Dcp1-like decapping protein from Ordospora poses a mixed chemical problem for a nanobody. The site considered here set aromatic rings on β-strands among lysines and glutamates, so a binder had to cover greasy surface while accommodating charges of both signs. Every structure and outcome below came from computer prediction, not from an experiment.

Target: MNDRESQVLRSAIESMDSLLDEIEYVANFTCVYHYGGDKWLKMNVEGTFVMYRRKNMPLIVIRVLNRKSLDDFVFELSEETKLGMGESLMTLSNGEGGIYGLWFKSSEYPKEIMNHLKKEQFIVEHNPVDKSDLHE

Starting nanobody: QVQLAETGGGLVQPGGARTLSCAASESVDDFVLSGWYRQAPGKPRELVAEIFSDGDISYGDSLKGRFTISRDNAANTVNLQMNNLAPEDTALYYCNAQLLSIRSAREYWGQGTQVTVSS

Structure prediction before any mutation:
């Protein structure tokens, strides 16, 4: 992403969240899915993935800048958040309302996002869809 | 385990048309992404066309307008209509699909069908 594109993105995020501190990671395209207990259903949300740090709680926010409508996907990370990584899939859960899946075109994106979160010491180490979730 | 089986390849005259069909062992509506890739000898595999579960379509560079992708729910296939074929379209054409499991997105490939455009 060039400097002009980065400035435009920052301004867009700031207009939606005035506590934006720093953009931590950007992926050009992701599709959002929801798992309600049976199968993944595509939400009407796809577009630019942005993970950014805020000046105050919640400290990390994931936003998908929706290209299909005005309703973005917004997910606020907390100590209760369970993060998971499959090949081209990153999973997010706050324990209620099911699991969100962010699909990417390659497996490098979930890996880079998770590595970035580990460096910031803001990650739950266990995949929320690990072995135990499938046995129930 | 998803099985993908391509049909419709073969020899075709320049300027001709051909439809490739990819039969799937799972419902094509369940794929988060499915589509067609091609690989000519000595070249990297390249995207031809792909279709998302909601029907959105993306085409490879310079292929829009000549190639059309669609799903046929009755036949449970993902189809590629190719028009105005030229010798540079000669390649092994692969069907591809991704299906979400609760843990990951699983990718599946067919074995490929050869399309040869005679000079």
């Amino acid at each position: 992403m060039n400097d002009r594109e980065s400035q435009v993105l920052r301004s867009a995020i700031e207009s939606m969240d005035s506590l934006l501190d720093e953009i931590e990671y950007v992926a050009n395209f992701t599709c959002v899915y929801h798992y309600g207990g049976d199968k993944w259903l595509k939400m009407n949300v796809e577009g630019t993935f942005v993970m950014y740090r805020r000046k105050n709680m919640p400290l990390i926010v994931i936003r998908v800048l929706n290209r299909k409508s005005l309703d973005d996907f917004v997910f606020e990370l907390s100590e209760e958040t369970k993060l998971g990584m499959g090949e081209s899939l990153m999973t997010l859960s706050n324990g209620e309302g099911g699991i969100y899946g962010l699909w990417f075109k390659s497996s490098e994106y979930p890996k880079e996002i998770m590595n970035h979160l580990k460096k910031e010491q803001f990650i739950v180490e266990h995949n929320p869809v690990d072995k135990s979730d499938l046995h129930e | 385990q998803v099985q993908l089986a391509e049909t419709g390849g073969g020899l075709v005259q320049p300027g001709g048309a051909r439809t490739l069909s990819c039969a799937a062992s799972e419902s094509v509506d369940d794929f988060v992404l499915s589509g067609w890739y091609r690989q000519a000898p000595g070249k990297p595999r390249e995207l031809v066309a792909e279709i998302f579960s909601d029907g959105d379509i993306s085409y490879g560079d310079s292929l829009k307008g000549r190639f059309t992708i669609s799903r046929d729910n009755a036949a449970n296939t993902v189809n590629l209509q190719m028009n105005n074929l030229a010798p540079e379209d000669t390649a092994l054409y692969y069907c591809n699909a991704q299906l979400l499991s609760i843990r990951s997105a699983r990718e599946y490939w067919g074995q490929g069908t050869q399309v040869t455009v005679s000079s």

Residues are numbered sequentially along each chain, without an antibody numbering scheme. Each mutant was built on, and compared with, the best design so far, called the baseline.

## Mutant 1: F52H and S104P

After F52H and S104P, the binder was predicted to hold the target more loosely, with no reliable pose. F52 in CDR2 had rested against target F29 and W103, and S104 in CDR3 against target G86. Histidine's smaller, polar ring or proline's rigid backbone could have been responsible. The baseline stayed.

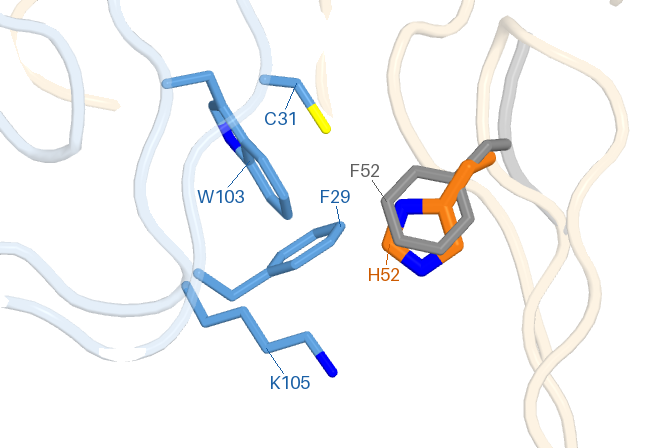
F52H overlaid on the earlier pose near target F29 and W103, with the old side chain gray, the new one orange and target residues blue. Throughout, dashed lines are the polar contacts of just the one model drawn; only those that persist from model to model count as bonds in the text.

## Mutant 2: F52V, S53W and I102F

Following F52V, S53W and I102F, modelled binding was worse, and the mutant was dropped. No dependable pose emerged. Valine removed the ring beside target F29 and W103, while bulk was added at S53, which had grazed target Y33 and K42, and at I102, which had touched target Y35 and V129.

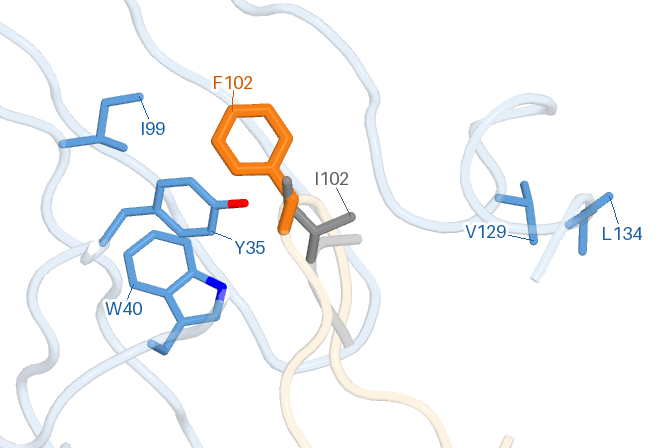
I102F near target Y35, W40 and V129.

## Mutant 3: F52Y, S53G and D54S

Together, F52Y, S53G and D54S greatly strengthened the predicted interaction and became the baseline. Y52 kept the aromatic packing and added a hydrogen bond to target K105. The G53 backbone bonded to target K42. S54 gave up salt bridges to target K42 and K68, but removed a negative charge beside target E46. Meanwhile, D29 in CDR1 gained a salt bridge and backbone hydrogen bond to target K42. No single mutation could take the credit.

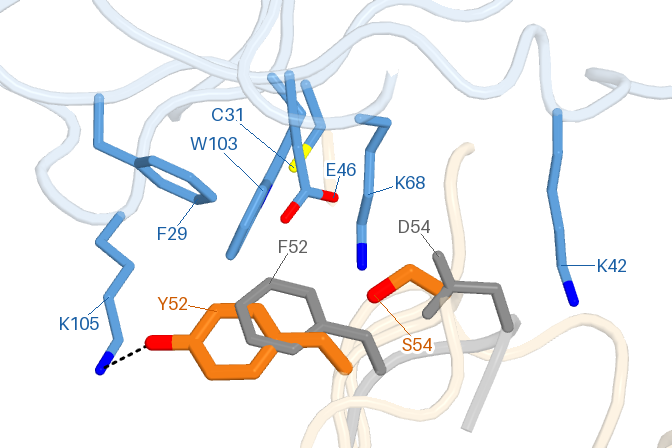
F52Y and D54S with target F29, K42, E46, K68, W103 and K105.

## Mutant 4: D29H, D30L and S101D

The computed outcome of D29H, D30L and S101D was a large loss, and none was kept. The CDR1 mutations removed the acids paired with target K42 and K39, while S101D put a charge where the backbone had bonded to target W40. Any of these might explain why the pose became uncertain.

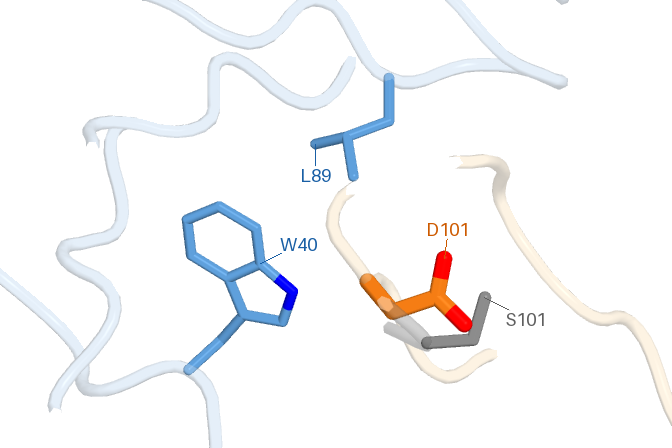
S101D overlaid on the earlier pose beside target W40 and L89.

## Mutant 5: D30T and L33I

The D30T and L33I mutant was predicted to bind far worse and was discarded without a credible pose. Threonine could not replace the salt bridge to target K39. Isoleucine, though as greasy as leucine, branches nearer the backbone and may have fitted poorly against target W103.

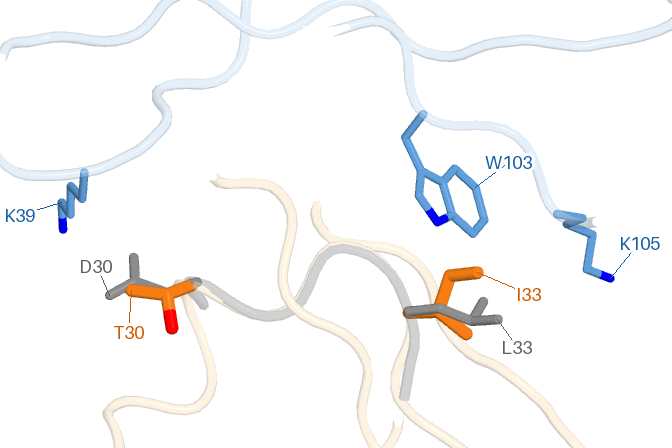
L33I and D30T overlaid on the earlier pose near target K39 and W103.

## Mutant 6: L33R and A105T

Given L33R and A105T, the model expected sharply diminished binding, so the baseline stood. The binder could not be placed reliably. Arginine brought a long, charged chain to the contact with target W103, and threonine may have crowded the backbone hydrogen bond between A105 and target E87.

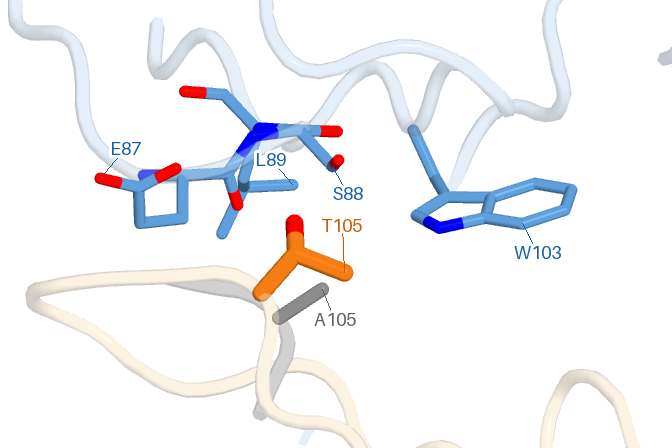
A105T overlaid on the earlier pose by target E87, S88 and L89.

## Mutant 7: Q98H and L99K

After Q98H and L99K in CDR3, the binder was predicted to hold on more tightly, and both were carried forward. The contacts did not explain this. H98 only brushed target W103, to which Q98 had hydrogen-bonded, and neither residue at position 99 made lasting contact.

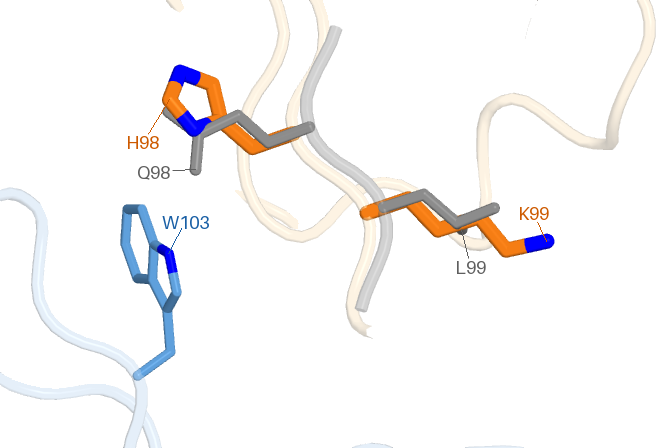
Q98H and L99K with target W103.

## Mutant 8: Y52R, S104R and A105R

Following Y52R, S104R and A105R, modelled binding was much worse, with no trustworthy pose, and the baseline remained. Y52R replaced a well-packed ring with a positive charge near target K105. The other arginines may have been too large for the close approach to target G86 and E87.

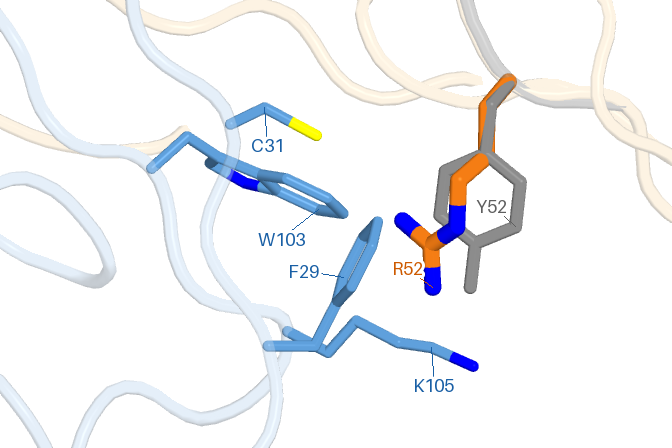
Y52R overlaid on the earlier pose among target F29, W103 and K105.

## Mutant 9: V32A and S104G

V32A and S104G greatly weakened the predicted interaction and were set aside. Both trimmed side chains that had touched the target: V32 at target Y33 and W103, and S104 at target G86 and E87. Lost packing or a floppier CDR3 could explain the unsettled pose.

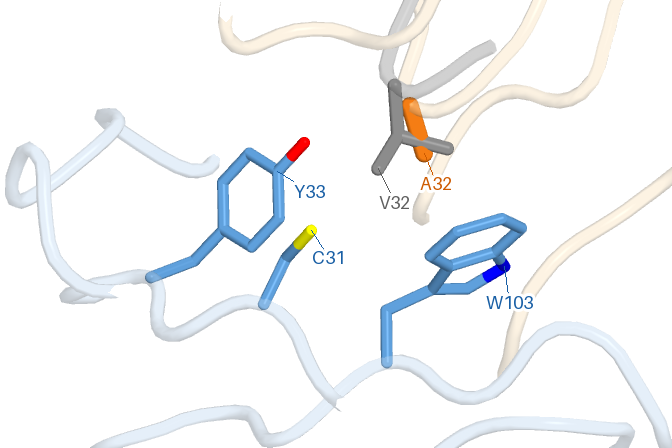
V32A beside target C31, Y33 and W103.

## Mutant 10: V32Y and I102P

The computed result of V32Y and I102P was a steep loss, leaving the baseline in place and the pose unresolved. Tyrosine may have overfilled valine's space against target Y33 and W103. Proline, replacing a contact with target V129, may have distorted CDR3.

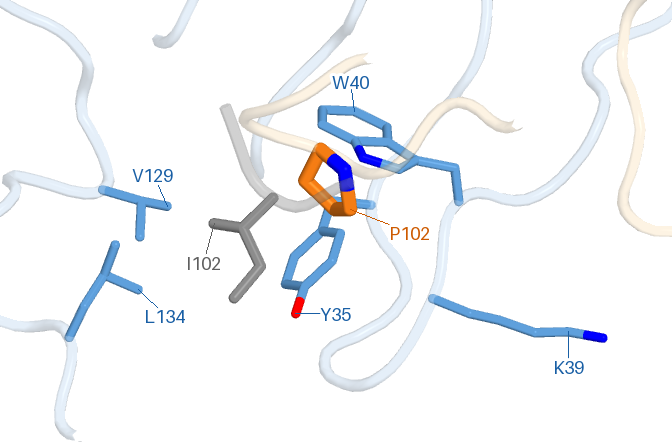
I102P overlaid on the earlier pose near target Y35, W40 and V129.

## Mutant 11: R103Y and S104T

The R103Y and S104T mutant was predicted to bind better and became the baseline. Y103 lost arginine's contact with target V129 and only skimmed target M85, G86 and L89. T104 packed against target G86 and hydrogen-bonded to its backbone. A105 shifted its backbone bond from target E87 to G86, and H98 settled onto target W103, suggesting a better-seated loop.

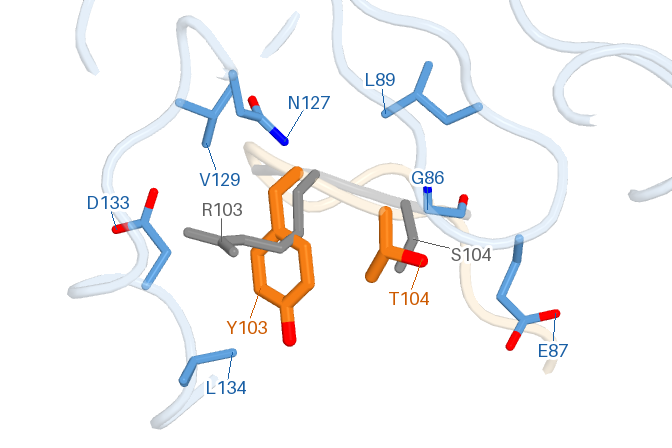
R103Y and S104T with target G86, E87, L89 and V129.

## Mutant 12: L33A, D56S and I102L

Given L33A, D56S and I102L, the model expected improved binding, and all three were kept. A33 still touched target W103, and L102 still touched target Y35. D56 had paired with target K68 but sat near the like charge of target E46. S56 hydrogen-bonded to both, a plausible source of the gain. D30's salt bridge to target K39 disappeared, so it was apparently dispensable.

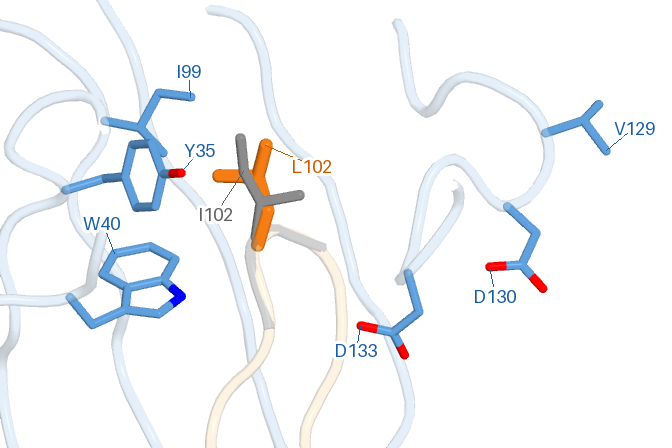
I102L near target Y35, W40 and I99.

## Mutant 13: V32T, S101P and L102F

After V32T, S101P and L102F, the predicted hold was far looser, no convincing pose appeared, and the baseline stayed. Threonine put a hydroxyl against target Y33 and W103, and phenylalanine added bulk at target Y35. Proline lacks a backbone NH, which may have cost position 101 its bond to target W40.

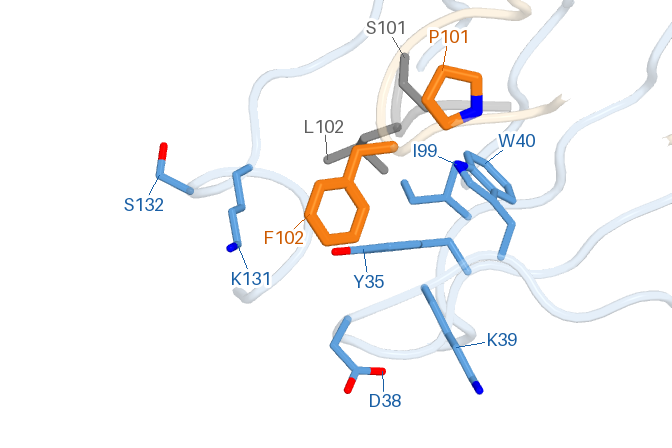
L102F and S101P near target Y35, K39 and W40.

## Mutant 14: S101V and R106L

Following S101V and R106L, modelled binding was about as good as the baseline's, and neither was adopted. V101 lost serine's hydrogen bond to target E136 but retained the backbone bond to target W40. L106 lost arginine's faint contact with target E136, suggesting that this glutamate contributed little.

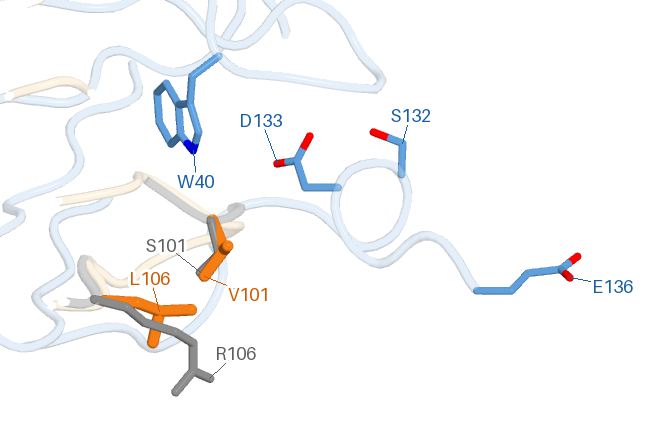
S101V and R106L with target W40 and E136.

## Mutant 15: S54Y, S56T and Y103K

S54Y, S56T and Y103K weakened the predicted interaction and were not retained. Y54 spread across target C31, Y33 and K42 through E46 and made new hydrogen bonds, but lost serine's bond to target E46. T56 bonded to target E46 but no longer K68, and K103 gave up the packing that Y103 had by then made against target K131. A broader footprint did not appear to compensate.

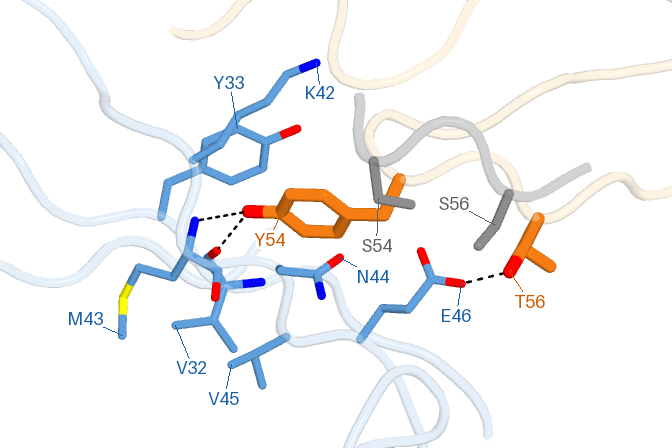
S54Y and S56T with target Y33, K42, N44 and E46.

## What the target favored

The best design was mutant 12, with a confidently modelled interface and far better predicted binding than the start. It carried L33A, F52Y, S53G, D54S, D56S, Q98H, L99K, I102L, R103Y and S104T.

Final nanobody: QVQLAETGGGLVQPGGARTLSCAASESVDDFVASGWYRQAPGKPRELVAEIYGSGSISYGDSLKGRFTISRDNAANTVNLQMNNLAPEDTALYYCNAHKLSLYTAREYWGQGTQVTVSS

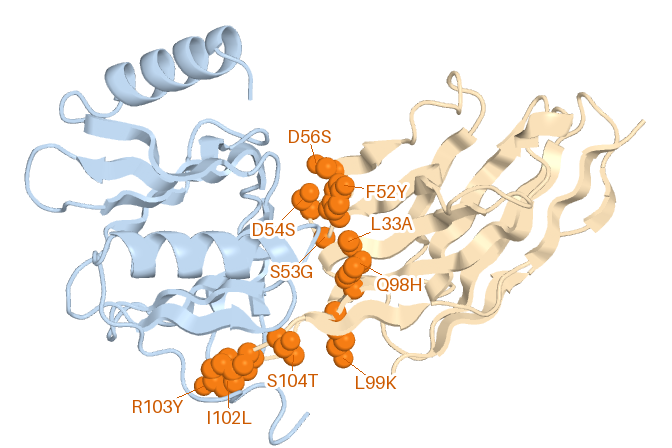
The final complex, with the target pale blue, the binder pale orange and side chains differing from the start as orange spheres.

The predictions favored covering target W103 and its aromatic neighbors with binder V32, A33, Y52, H98 and L100, with Y52 also bonding to target K105. Around the charged patch, they favored an acid at binder position 29 and glycine at 53 for target K42, plus small, neutral hydroxyls at 54 and 56 for target E46 and K68. In CDR3, they favored a backbone at 101 free to bond with target W40, an aliphatic residue at 102 against target Y35, and T104 and A105 against target G86.

Since mutations came in groups, the cautions are inferences. The predictions argued against losing the ring at binder position 52, replacing V32, placing acids beside target E46, and adding proline or arginine at the CDR3 contacts tested.